Designing a minibinder against a nucleotide modification associated domain

A surface that mixes greasy and charged side chains poses a chemical problem: a binder must bury the first kind without stripping water from the second and leaving them unpaired. The largely helical site on this target, a nucleotide modification associated domain-containing protein from Bacillota, is such a surface. All structures and outcomes here are computed predictions, untested by experiment.

The target sequence is: MKGEQVKGAGIVSESIVTFEDAVDWALSVMRDVMIRKQRDYGSGNISAFGEFGVLVRASDKVHRLKNLLEKAEKGQVPQNEPLFDSWLDLANYGLIGMLLQSGLWGLPMEEELSCETGS

The starting binder, 90 residues long, is: QLEAILGYLRRFRPDAEEYAEEDAPYAEDNPDPGLSEEEYLRLLQELLQQLAAILKSGGSDEAFQRVMRRFRRAMRGFFRVYDAREAAEQ

A model of the two together, with the target as the first chain:
Amino acid sequence: MKGEQVKGAGIVSESIVTFEDAVDWALSVMRDVMIRKQRDYGSGNISAFGEFGVLVRASDKVHRLKNLLEKAEKGQVPQNEPLFDSWLDLANYGLIGMLLQSGLWGLPMEEELSCETGS
Amino acid sequence: QLEAILGYLRRFRPDAEEYAEEDAPYAEDNPDPGLSEEEYLRLLQELLQQLAAILKSGGSDEAFQRVMRRFRRAMRGFFRVYDAREAAEQ
């Protein structure tokens, strides 16, 4: 919380004070990215290649994270954004895998359902 | 056919320069092939299938990374051509 808008709130109601709050925050960040990409790209592009297609990307991100962490151990401090962004991507690849495994990848977006009541 | 690999690439498109530093040591052995957009898509589909097969077979990390470097190189070449075509159509 380094000098952002937190002080502007003026109240002790900072939203991240418990572990549950931290998890909720992380999940909201993941959700926002996932929903934006789903709106932009749809479901069909991932369904064609299945879980192994997602696993290819996940494996690449794991190697990326390994390289960034190794640079940090050598005293070369990586910028936090590349590490955080890579972890975020990897987490969302896992979420896609969960939805594929559960048969839920490809469900309609909420905005698609709000246009039709008799479906 | 090629719509699926295009969609996959667009959804999973890496941020600019994300892997450039990691791939630089291998550039002499992994040159940009200079292909057409369609030829890149066919190559990327083939490389994706190879990567998936390595994961299925439990192949070595070294084997995976060698093909993955080719895949990332081809992705950069593809998006260079793709972005240029998109810009010209505007």

Each mutant is made from, and compared with, the running best, which at first is this starting binder. Edits always refer to the binder.

The first mutant combines Ile5Val and Arg11His in helix 1, and its predicted binding to the target is lower. Valine only grazes the target's Phe49, against which isoleucine packs. Histidine keeps arginine's packing on the target's Lys37, Tyr41 and Ile46, but loses Trp105 and the hydrogen bonds to Gln38 and the Gly42 backbone. Either shortening could be responsible, and neither is kept.

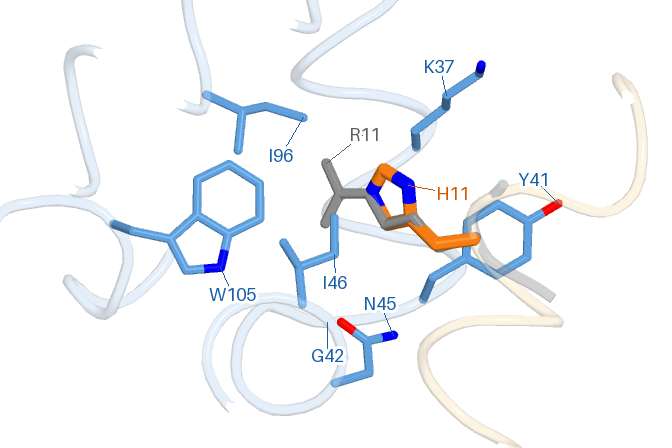
Arg11His near the target's Lys37, Tyr41, Ile46 and Trp105, with the old side chain gray, the new one orange and target residues blue. Each close-up shows one of several predicted models, with close polar atoms joined by dashes; the description keeps to bonds found in a majority of the models.

Predicted binding after Leu55Met, in helix 3, is worse than that of the running best. The binder's leucine rests on the target's Phe52, Leu55 and Val56, while methionine misses Phe52. Both are hydrophobic, so the branched shape of leucine may simply fit this patch better.

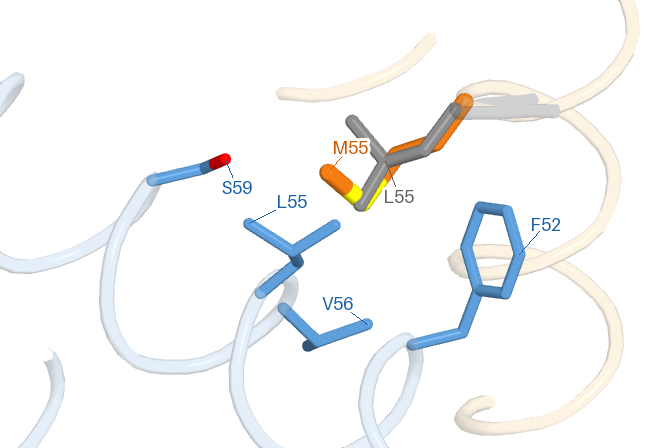
Leu55Met beside the target's Phe52, Leu55, Val56 and Ser59.

With Arg10Trp, in helix 1, the modelled interface is poorer. Tryptophan packs on the target's Tyr41 just as arginine does, but elsewhere the binder's Tyr8 loses the target's Arg57, and its Glu22 loses polar links to the target's Arg64 and Asn67. The bulky ring may shift how the binder sits.

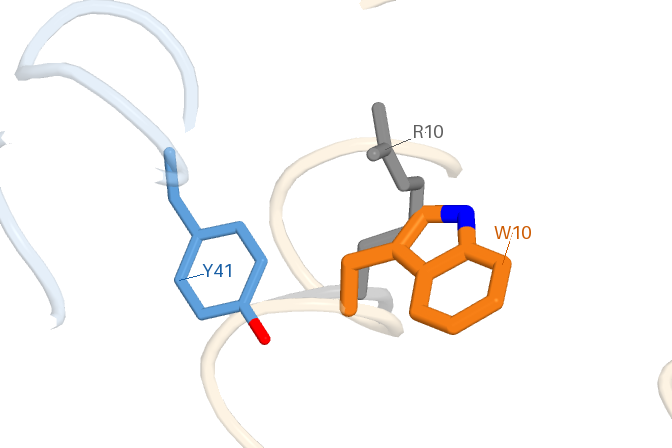
Arg10Trp beside the target's Tyr41.

For Arg10Tyr with Gln65His, predicted binding is lower. Tyrosine also keeps the contact with the target's Tyr41. In helix 4, histidine still lies against the target's His63 but lacks glutamine's hydrogen bond to it. That bond is a plausible cost, though the pair cannot be separated.

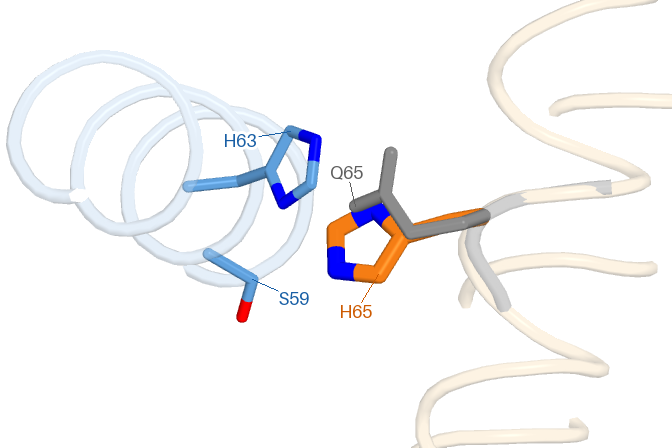
Gln65His near the target's Ser59 and His63.

Binding after Ala52Gly and Leu55Ala, both in helix 3, is predicted to be far worse. Alanine at 52 only brushes the target's Phe52 and Val56, and glycine brushes just Phe52. Alanine at 55 keeps Phe52 but gives up the target's Leu55 and Val56. Together the edits probably leave hydrophobic surface uncovered, and glycine may also loosen the helix.

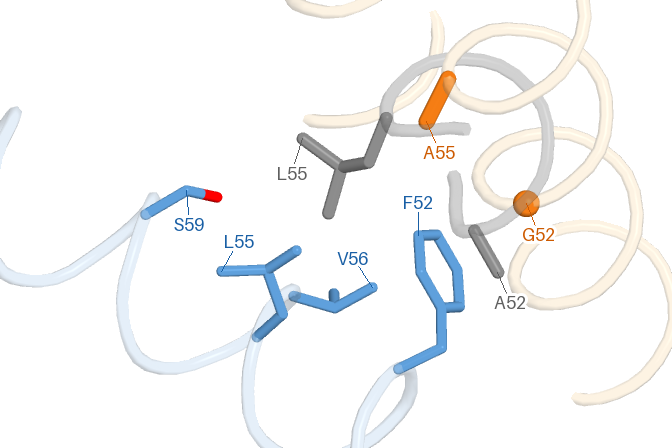
Leu55Ala and Ala52Gly facing the target's Phe52, Leu55, Val56 and Ser59.

The computed interface for Arg10Met is worse than that of the running best. Methionine hardly reaches the target's Tyr41, and the binder's Tyr19 stops packing on the target's Asp60 and Arg64. Since the aromatic replacements keep Tyr41 and their mutants also fall behind, packing alone seems insufficient here. All three remove a positive charge, which may matter.

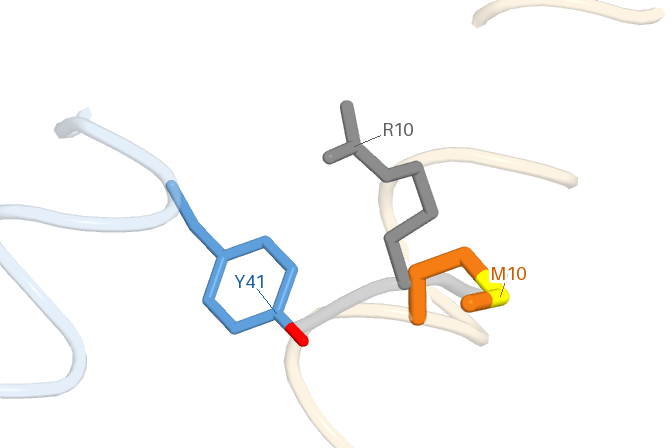
Arg10Met beside the target's Tyr41.

For Glu21Lys with Leu48His, expected binding is lower. Reversing the charge at 21, in helix 2, breaks a salt bridge to the target's Lys71 and leaves no lasting contact. In helix 3, histidine retains leucine's contacts with the target's Phe49 and Val56, but sets a polar ring against greasy partners. Either change could hurt.

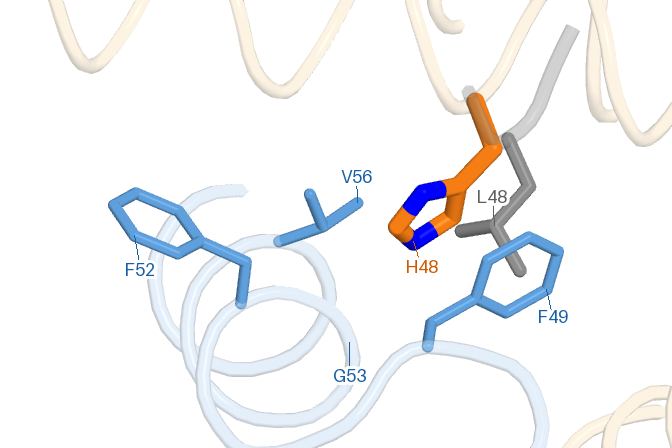
Leu48His near the target's Phe49, Phe52, Gly53 and Val56.

Predicted binding after Arg11Gln and Leu51Phe is far worse than that of the running best. Originally, Arg11 reaches across the target's Lys37, Tyr41, Ile46 and Trp105, and Leu51 in helix 3 sits on the target's Val56. The mutant has no reliable bound arrangement, so contacts cannot tell us whether lost reach at 11 or added bulk at 51 is the trouble.

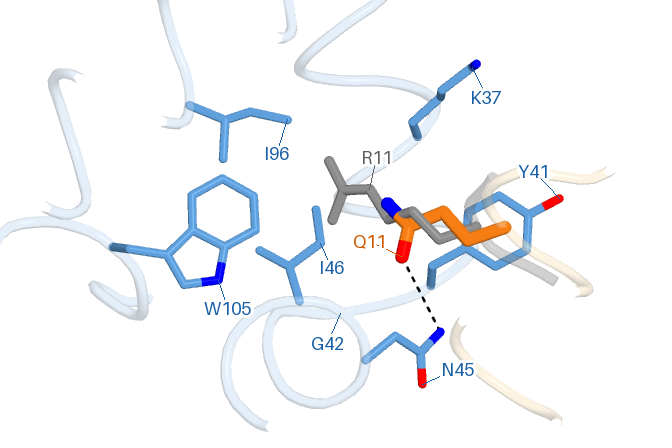
Arg11Gln with the target's Lys37, Tyr41, Ile46 and Trp105.

With Arg11His alone, the modelled interface is about equal to that of the running best, which stays unchanged. Histidine packs on the target's Lys37, Ile46 and Trp105, without arginine's Tyr41 contact or hydrogen bonds. Those bonds therefore look dispensable, and the first mutant's decline more likely comes from Ile5Val or from the combination.

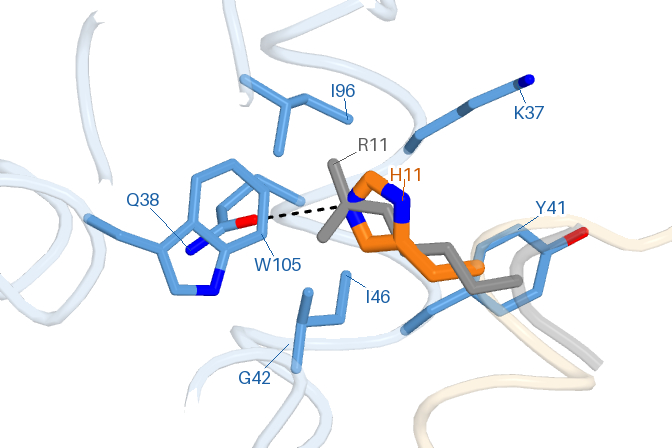
Arg11His near the target's Lys37, Gln38, Ile46 and Trp105.

For Tyr19Glu, in helix 2, predicted binding is about steady, and the edit is not adopted. Tyrosine hydrogen-bonds to the target's Asp60 and packs on Asp60 and Arg64, whereas glutamate holds on to nothing. A contact that looks convincing can apparently contribute little overall, perhaps because water serves these charged residues nearly as well.

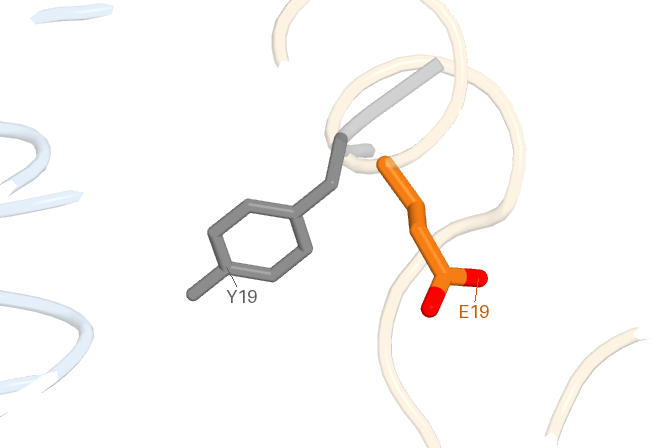
Tyr19Glu, with the old binder laid onto the new pose and no target residue close enough to draw.

Binding after Leu48Asn is predicted to be far worse. Leucine packs on the target's Phe49 and Val56, but the small, polar asparagine scarcely meets either, and the binder's Leu55 also loses the target's Phe52. This single edit suggests that hydrophobic bulk at 48 is central to the interface.

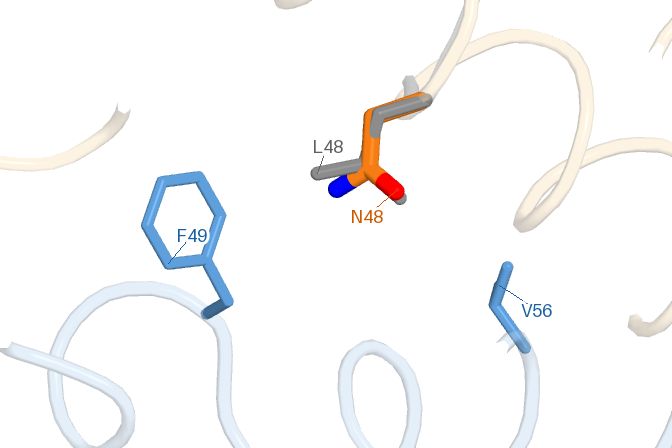
Leu48Asn facing the target's Phe49 and Val56.

The computed interface for Glu22Lys, in helix 2, is probably worse than that of the running best. Glutamate forms a salt bridge with the target's Arg64 and a hydrogen bond with its Asn67. Lysine pairs with the target's Asp60 instead and lies against Arg64, while the binder's Tyr19 loses its packing on both. The new bridge may not repay placing two positive charges together.

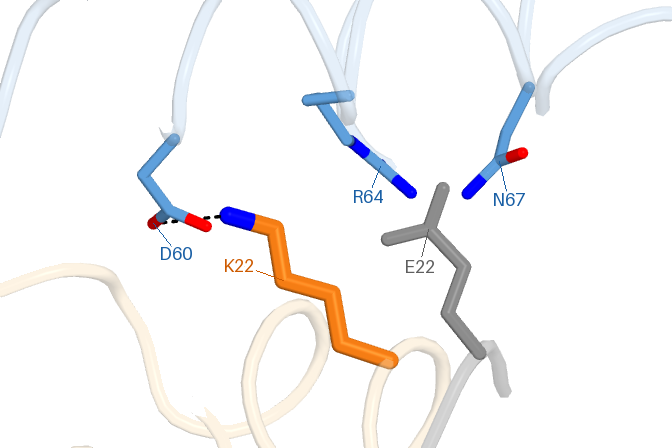
Glu22Lys among the target's Asp60, Arg64 and Asn67.

For Ala52Ile with Lys56Arg, both in helix 3, predicted binding is higher. Where alanine makes only glancing contact, isoleucine packs on the target's Phe49, Phe52 and Gly53. Arginine rests on the target's Phe52, as lysine does. Filling space at 52 is the natural explanation, but neither edit is tested alone. Both are carried forward in the new running best.

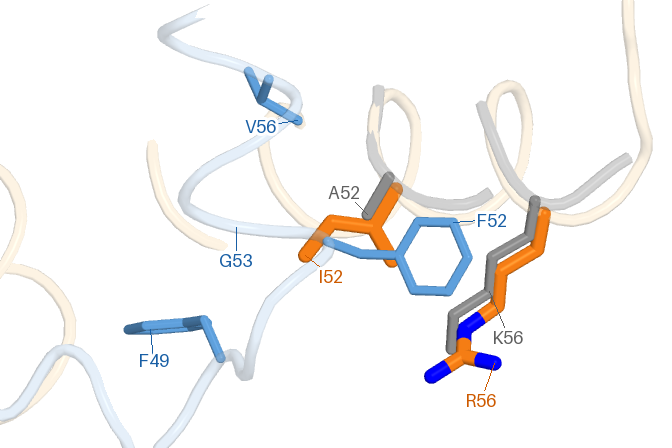
Ala52Ile and Lys56Arg against the target's Phe49, Phe52, Gly53 and Val56.

Predicted binding after Leu48Met is worse than that of this running best. Methionine keeps leucine's contacts with the target's Phe49 and Val56, yet the binder's Ile52 loses the target's Gly53, its Phe12 loses Val54, and its Tyr8 loses a backbone hydrogen bond to Gly44. With the histidine and asparagine mutants, this suggests that position 48 needs leucine's shape as well as its greasiness.

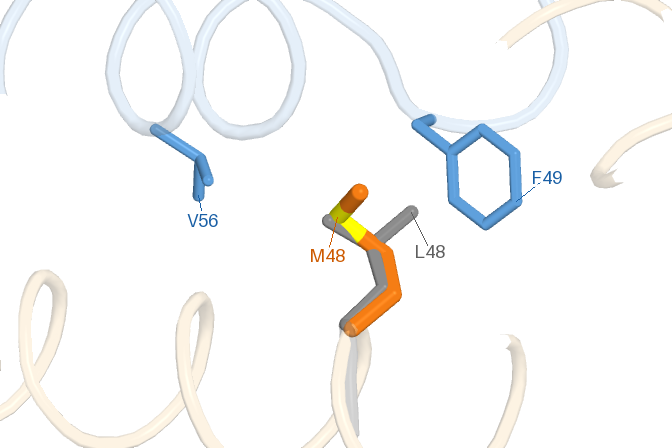
Leu48Met facing the target's Phe49 and Val56.

With Met75Gln, in helix 4, the modelled interface is better. Methionine has no persistent target contact, while glutamine hydrogen-bonds to the target's Arg57. The binder's Tyr8 now also packs on and hydrogen-bonds to that arginine, and its Met68 gains the target's Val56. An amide oxygen is a good acceptor for arginine and may hold it in place between its binder partners. This mutant becomes the running best.

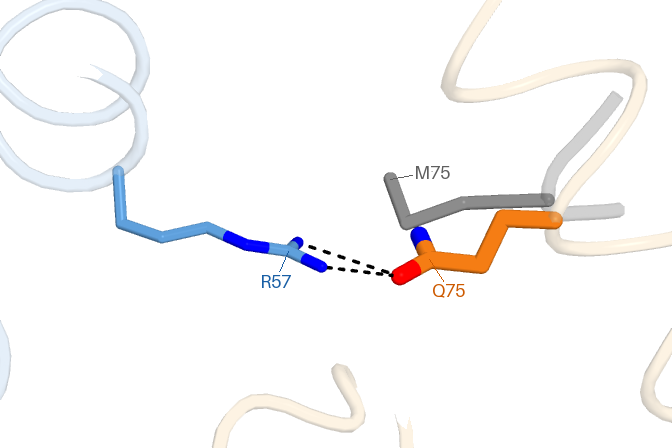
Met75Gln beside the target's Arg57.

For Tyr8Phe in helix 1 with Leu55Arg in helix 3, predicted binding is lower. Phenylalanine keeps the packing on the target's Phe49, Gly53 and Arg57, but lacks the hydroxyl, and the hydrogen bonds to Arg57 and the Gly53 backbone vanish, as does the backbone link to Gly44. Arginine still touches the target's Leu55 and hydrogen-bonds to its Ser59, but abandons Phe52 and Val56. Both losses are plausible causes, and neither edit is kept.

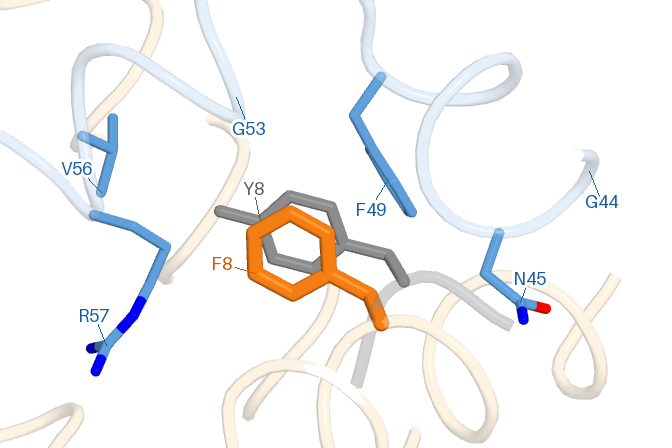
Tyr8Phe near the target's Gly44, Phe49, Gly53 and Arg57.

The best design overall carries Ala52Ile, Lys56Arg and Met75Gln. It has a confidently modelled interface and is predicted to bind far better than the starting binder.

Its sequence is: QLEAILGYLRRFRPDAEEYAEEDAPYAEDNPDPGLSEEEYLRLLQELLQQLIAILRSGGSDEAFQRVMRRFRRAQRGFFRVYDAREAAEQ

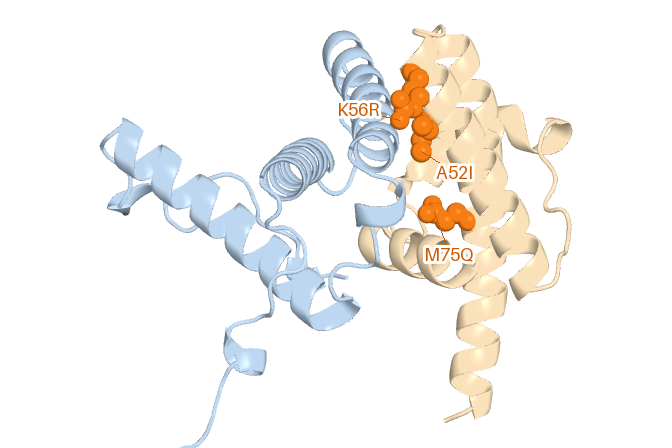
The final complex, with the target pale blue, the binder pale orange and side chains that differ from the start as orange spheres.

For this target, the predictions favor branched hydrophobic side chains over its Phe49, Phe52 and Val56. On the binder, that means leucine at 48 and 55 and isoleucine at 52, the last tested only alongside arginine at 56. Ile5 and Leu51 also seem worth keeping. The target's Arg57 appears to want neutral hydrogen-bonding partners, supplied by the binder's Gln75 and Tyr8.

Around this core, the predictions favor arginine at binder position 10 and, less firmly, glutamates at 21 and 22 facing the target's Lys71, Arg64 and Asn67. Position 11 tolerates histidine and position 19 tolerates glutamate. They argue against shrinking the core side chains, making them polar or swapping their leucines for methionine, and probably against reversing the charges on helix 2.